Mutations in a nanobody designed against a Rhodobiaceae Tat pathway signal sequence domain protein

The starting design was a 126-residue nanobody (VHH) that lay along a strand of its target, a Tat pathway signal sequence domain protein from a Rhodobiaceae bacterium. All structures and changes in binding described here came from computation, not experiment.

Target (possibly one domain of the protein): MTRAYAFSQRLLRSCCVWLALAGVQNSASAGERQLAIELNAAQAVETGCRVSFLIRNAMESEIGAAVFEVAVIGKDGRVSALIRLDFGRLPKNKSRVRQFDLAGKGCGDVGRILLNDVAECSGDGLTPDVCLDALAVSARGDIAFDL

Starting design: EVQLLESGGGLVQAGDSLRLSCAASGRTVSINLVGWFRQAPGKEREFVAAINWSGGSTYYADSVKGRFTISRDNAKNTVYLQMNSLKPEDTAIYYCAASSYLTLRGPPPENKYDYWGQGTQVTVSS

Here is the predicted structure of the unmutated complex.
Amino acid sequence: MTRAYAFSQRLLRSCCVWLALAGVQNSASAGERQLAIELNAAQAVETGCRVSFLIRNAMESEIGAAVFEVAVIGKDGRVSALIRLDFGRLPKNKSRVRQFDLAGKGCGDVGRILLNDVAECSGDGLTPDVCLDALAVSARGDIAFDL
Amino acid sequence: EVQLLESGGGLVQAGDSLRLSCAASGRTVSINLVGWFRQAPGKEREFVAAINWSGGSTYYADSVKGRFTISRDNAKNTVYLQMNSLKPEDTAIYYCAASSYLTLRGPPPENKYDYWGQGTQVTVSS
């Protein structure tokens, strides 16, 4: 009785809270399977711009081969490269750091890295589209990293 | 897409030098690395050398180290393979290939080269 009334009496606020929690539950079912990639660092090196990605595979299975197509976009807004970053094998529930040297004069001209597509994502129940839908990307520092 | 055009092949004598060229055209923003492969009659195609498109990193098969040099002319979108001290066993069709892959170590494996030229014959007589 009181459980039903507390639920009913807070219907307007509980509906908003439940819609937010139900939205969180619906997002949580999508967010429970997550492939998180953070552009963690960028450092000028002799061969160009060394970018470090911190990646965590919270999908339901190991990813046997993970390859992402990225567009490297200059501060002038132009696409300077459209290349495939090979992250290799990503064990379930493990974080890894992957580094790549992007061509250029250090990092100064790099404005944005766009995760353009998932080229490979192999594993039980995994396809490029499944992995694309599960991506969560973020960045530290001055270079944007987004979808 | 990306088109690759090899040139510079021919018939030479053992000990001679030859320079192969690979001109790239089309969607070259998709190129990360250009390599050379070769295939002798009756043998599997094998890796020879590769160079990062915008960088200076180079890679060589053990059989050609010290004799072959790969380079790039940025203004011409062209990769060169300078082949010195040629031997009869260097006789093969030489293929230029381009890859969009940036791997964790070394050049990508052969099956990750997205674009291939038609090949140019190199014949080294003894």

Numbering runs sequentially along each chain, without an antibody scheme. Binder V29 in CDR1 and S100 and L102 in CDR3 made backbone hydrogen bonds to the target strand spanning L82 to D86. Binder L102 and L104 met target F100, while binder K112 and D114 formed salt bridges with target E120 and R84, respectively. Each round mutated the template, meaning the best design up to that point.

Round 1. R105G removed a CDR3 arginine that had no steady target contact. Compared with the template, the mutant showed a predicted gain in affinity, and the mutation was carried forward. The glycine had no steady contact either, so any benefit was probably indirect, perhaps through loop shape.

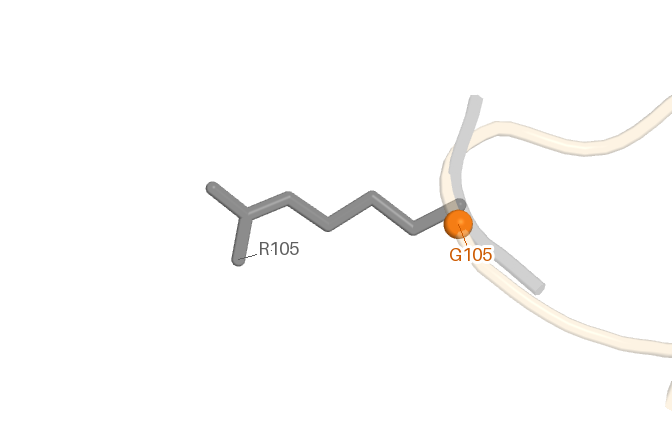
R105G, with no target residue near enough to draw; close-ups show old side chains in gray, new ones in orange and target residues in blue. Dashes in these pictures mark polar contacts in a single prediction; some don't hold up in repeat predictions, and the text doesn't count them.

Round 2. V29L lengthened a CDR1 side chain that rested on target S80 and A81. Predicted binding was impaired, and the template stood. Leucine kept S80 and the backbone bond to target L82 but lost A81. Binder T103 and L104 also left target D86 and R98, suggesting that the disturbance reached CDR3.

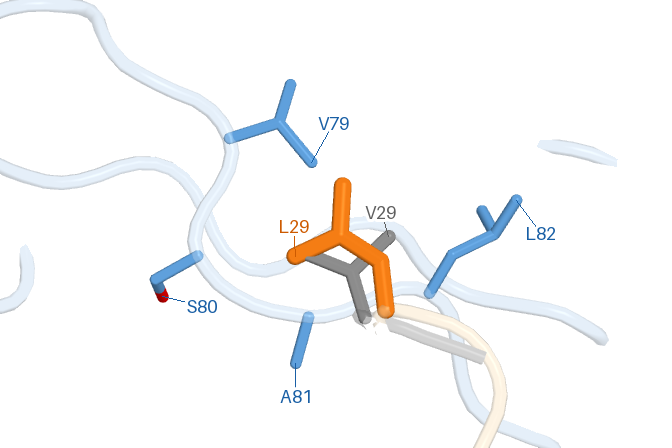
V29L beside target V79, S80, A81 and L82.

Round 3. Y101A+L102Y altered the middle of CDR3. Binder Y101 had lain against target V67 and R84 and hydrogen-bonded to R84 and E120, while binder L102 touched target L85 and F100. The variant was predicted to bind worse and was dropped. It adopted a different pose, with no steady contact from the alanine and the new tyrosine lying across target I83 to L85, F100 and L102. Either mutation could have caused the shift.

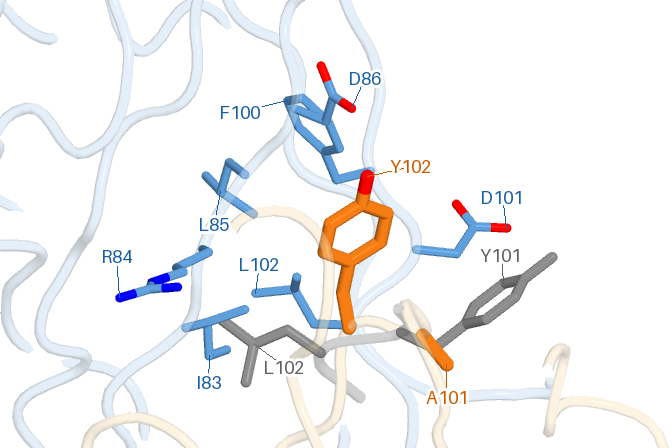
Y101A+L102Y near target I83 to D86 and F100 to L102, with the old binder laid onto the new pose.

Round 4. N32D+K112R changed a CDR1 residue that grazed target I83 and the CDR3 lysine paired with target E120. The change increased predicted affinity, and both mutations entered the template. D32 remained peripheral, but R112 bridged target D86 as well as E120. Binder S30 and T103 gained hydrogen bonds to the backbone of target L82 and D101, although V29 lost its packing. Arginine's broad charged group plausibly suited the acidic pair, but neither mutation was tested alone.

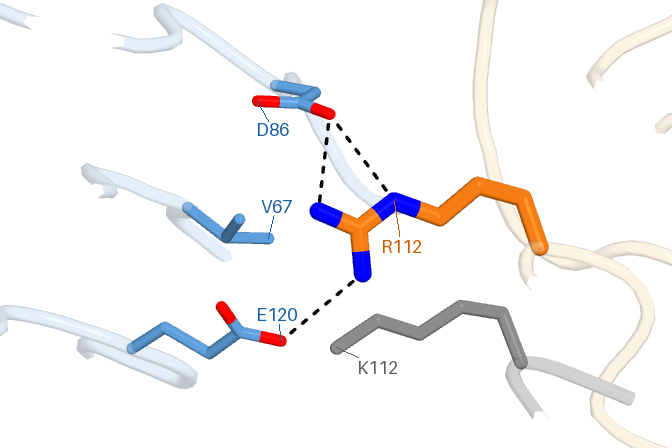
K112R with target V67, D86 and E120.

Round 5. S57G+Y101D replaced a CDR2 serine at the edge of target T47 and the tyrosine contacting target V67, R84 and D86. It yielded a much looser predicted binder and was discarded. No reliable pose emerged. Losing the ring and placing an acid near target D86 may have been responsible, though S57G could have contributed.

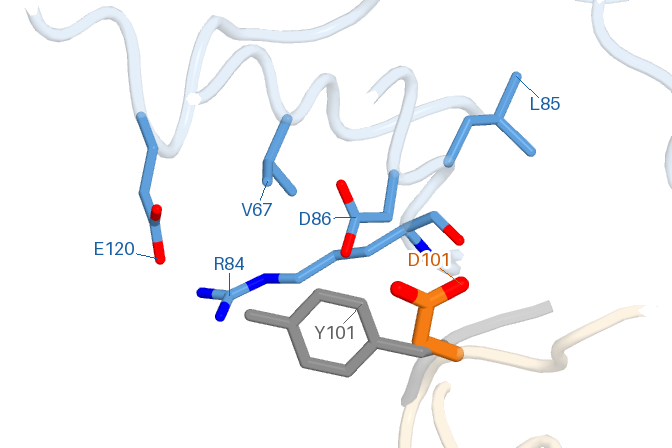
Y101D laid onto the template's pose, near target V67, R84, L85, D86 and E120.

Round 6. S100G removed the side chain of a CDR3 residue whose backbone bonded to target R84. Relative to the template, the mutant lost predicted affinity and was set aside. That bond survived, but the hydrogen bonds from binder S30 and T103 disappeared as CDR3 made new contacts with target D86. Glycine may have loosened the loop.

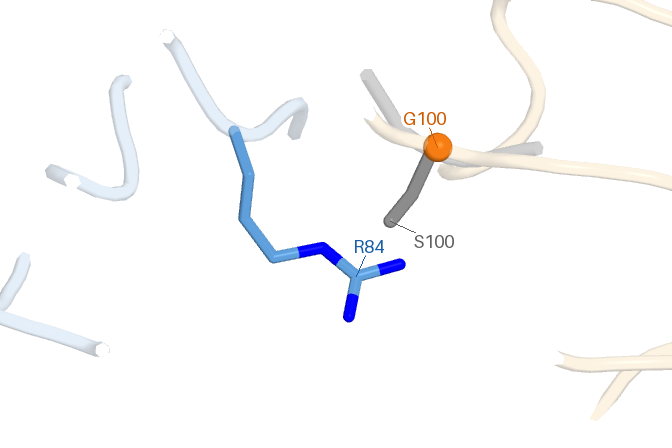
S100G beside target R84.

Round 7. The binder was changed by V29G, at a residue now touching the target only through its backbone bond to L82. Severe impairment was predicted, and the template was retained. The mutant had no dependable pose, suggesting that a side chain here helped hold CDR1 in shape.

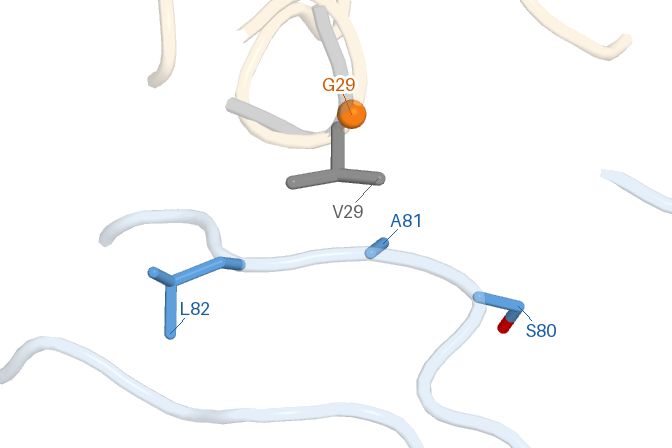
V29G laid onto the template's pose, near target S80, A81 and L82.

Round 8. V29L revisited that valine, still backbone-bonded to target L82, in a template now carrying D32 and R112. The variant was predicted to bind far better and was kept. Leucine reached target S80, binder R27 formed a salt bridge with target E69, and binder N52 replaced S54 against target A103. Binder R112 lost target E120 but retained D86. The reversal from round 2 suggested that leucine's value depended on the mutations of round 4.

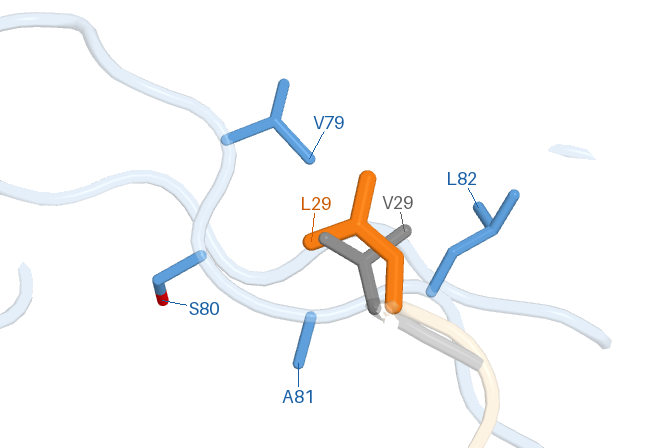
V29L with target V79, S80, A81 and L82.

Round 9. Y101L+G105V replaced the tyrosine lying on target R84 and D86 and the glycine whose backbone now bonded to target D101. The change sharply decreased predicted affinity and was not kept. The complex could not be modelled with confidence. Leucine lacks the tyrosine's hydroxyl and flat ring, and valine restricts the backbone, so either might have been at fault.

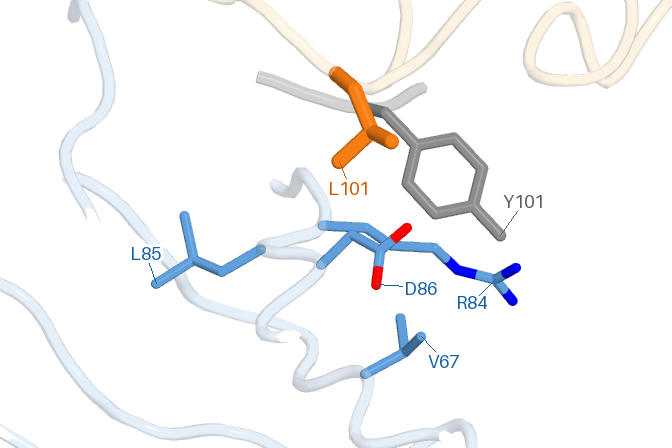
Y101L laid onto the template's pose, near target V67, R84, L85 and D86.

Round 10. L29I substituted an isomer for the leucine resting on target S80. It yielded a far looser predicted binder, and leucine stayed. Isoleucine kept S80 and the backbone bond and added packing on target L82, while binder G105 lost its bond to target D101. These modest differences did not explain so large an effect.

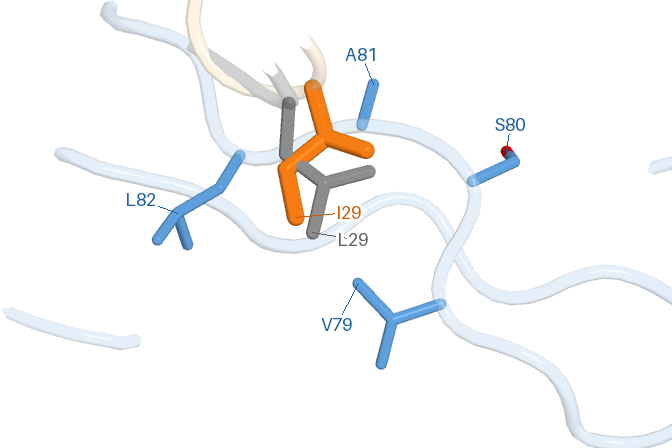
L29I beside target V79, S80, A81 and L82.

Round 11. L102R+T103V changed the binder leucine nestled among target I83, L85, F100 and L102, and the threonine backbone-bonded to target D101. Against the template, the mutant showed a large predicted loss of affinity and was rejected. Arginine kept target L85 and F100 but lost I83 and L102, and valine touched target D86 instead of D101. A charged side chain probably suited this hydrophobic patch poorly, although its effect was not isolated.

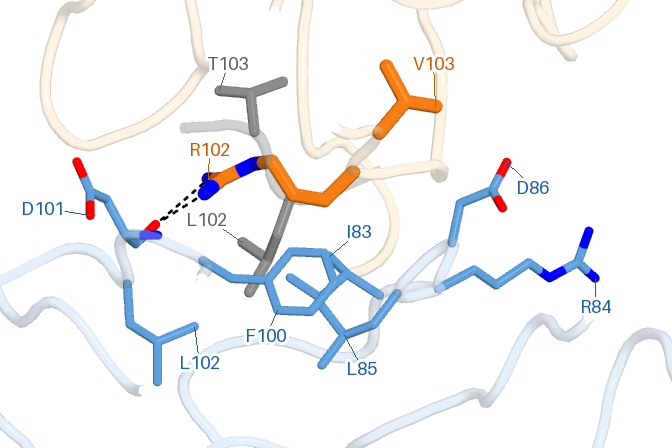
L102R+T103V with target I83 to D86 and F100 to L102.

Round 12. L29G+G105S altered the binder residues that were backbone-bonded to target L82 and D101. Predicted binding was greatly impaired, leaving the template unchanged. No credible pose was found. This echoed glycine at position 29 in round 7, so little could be concluded about the serine.

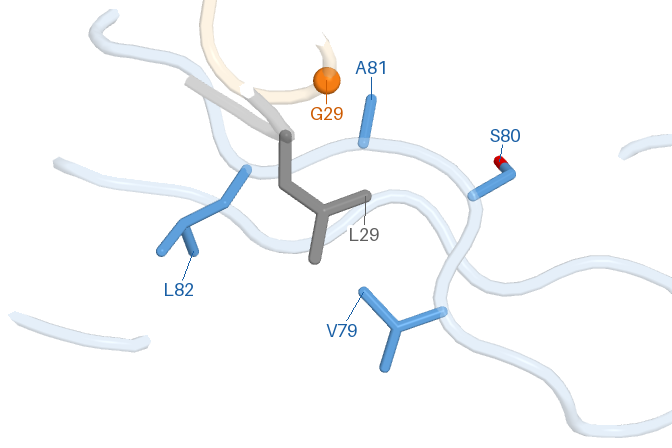
L29G near target V79, S80, A81 and L82.

Round 13. L102Y, this time alone, replaced the binder leucine in the patch formed by target I83, L85, F100 and L102. The variant was predicted to bind far worse and was dropped. Tyrosine lay against target F100 and D101, abandoning the aliphatic residues, and binder R27, S30 and N52 lost their contacts. The ring was probably too bulky to sit where leucine had.

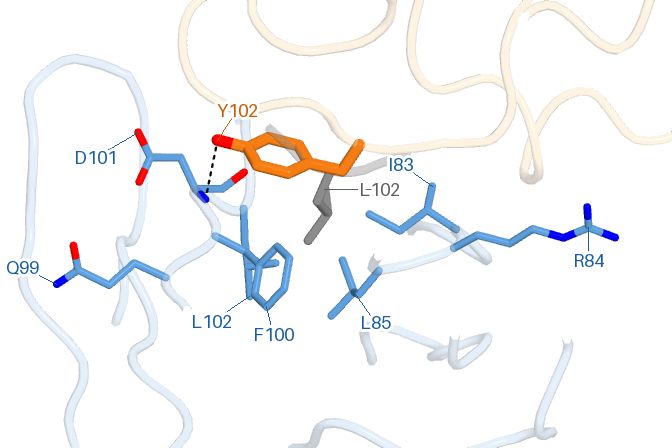
L102Y with target I83 to L85 and Q99 to L102.

Round 14. S30G+D114E changed the CDR1 serine hydrogen-bonded to the backbone of target L82 and a CDR3 aspartate that only brushed target R84. The change greatly decreased predicted affinity and was discarded. Glutamate formed a salt bridge with R84, but glycine scarcely reached L82, and binder T103 and L104 left target D101 and R50. The new bridge apparently did not offset these losses.

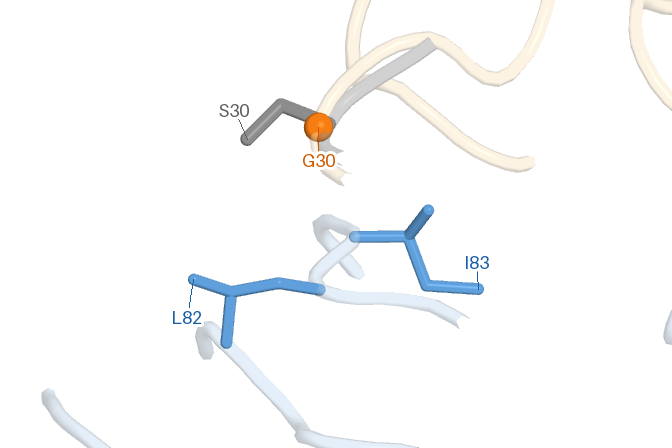
S30G beside target L82 and I83.

Round 15. L29W+L104Y put aromatic rings in place of the binder leucines on target S80 and on target R50 and Q99. It yielded a much weaker predicted binder and was not adopted. Tryptophan touched target L82 without the backbone bond, and tyrosine lay against target F87 and R98. The added bulk may have displaced both loops.

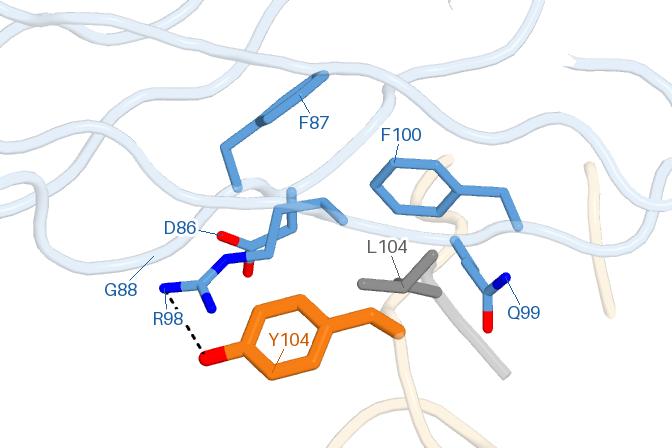
L104Y near target D86 to G88 and R98 to F100, with the old binder laid onto the new pose.

Round 16. D32L+T103R replaced the aspartate skirting target I83 and the threonine backbone-bonded to target D101. Compared with the template, the mutant lost much of its predicted affinity and was set aside. Its pose was uncertain, so contacts could not explain the result.

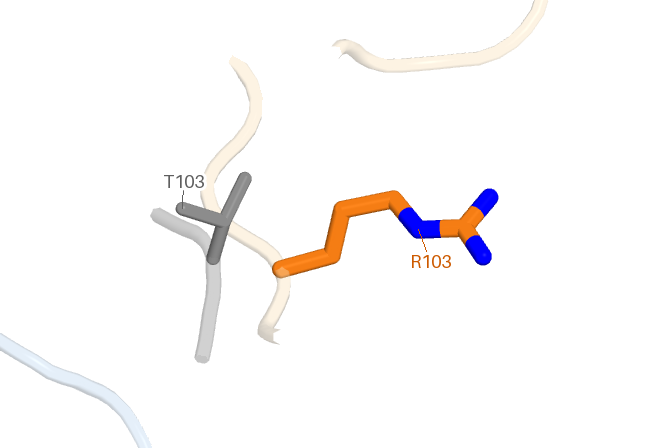
T103R, with no target residue close enough to draw.

Round 17. L29V+L104Q restored the original valine in place of the leucine on target S80 and made the residue on target R50 and Q99 polar. Severe impairment was predicted, and the template stood. Valine lost S80, glutamine lay on target R98 and bonded to the backbone of Q99, and the salt bridge from binder R27 vanished. Undoing round 8 probably accounted for at least part of the loss.

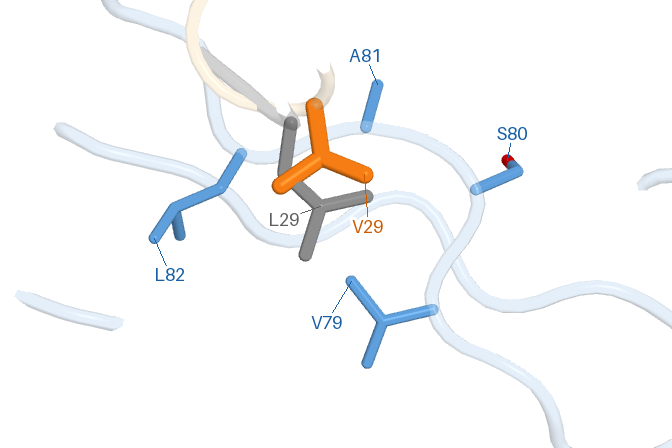
L29V beside target V79, S80, A81 and L82.

The best design was that of round 8, carrying V29L+N32D+R105G+K112R. Its interface was confidently modelled, and it was predicted to bind far better than the starting design.

Final design: EVQLLESGGGLVQAGDSLRLSCAASGRTLSIDLVGWFRQAPGKEREFVAAINWSGGSTYYADSVKGRFTISRDNAKNTVYLQMNSLKPEDTAIYYCAASSYLTLGGPPPENRYDYWGQGTQVTVSS

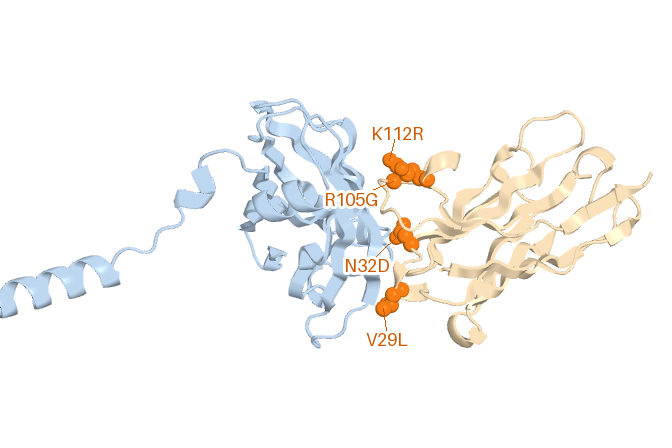
The final complex, with the target in pale blue, the binder in pale orange and side chains that differ from the start as orange spheres.

The predictions favored a binder that paired its backbone with target L82, R84 and D101, using binder positions 29, 100, 102, 103 and 105. In CDR3, they favored serine at 100, tyrosine at 101 against target R84 and D86, and leucine at 102 in the hydrophobic patch of target I83, L85, F100 and L102. Glycine was preferred to arginine at 105. In CDR1, leucine at 29 was favored only once D32 and R112 were present. The best design also placed binder S30 at target L82, binder L104 on target R50 and Q99, and binder R27 and R112 opposite the acidic target residues E69 and D86.

The predictions disfavored glycine at binder positions 29 and 100, isoleucine at 29 and tyrosine at 102. Every replacement of binder S30, Y101, T103 or L104 also lowered predicted affinity, as did arginine at 102, but these were tested only alongside other mutations. Extra contacts did not reliably improve predicted binding, particularly when those made by CDR1 were lost.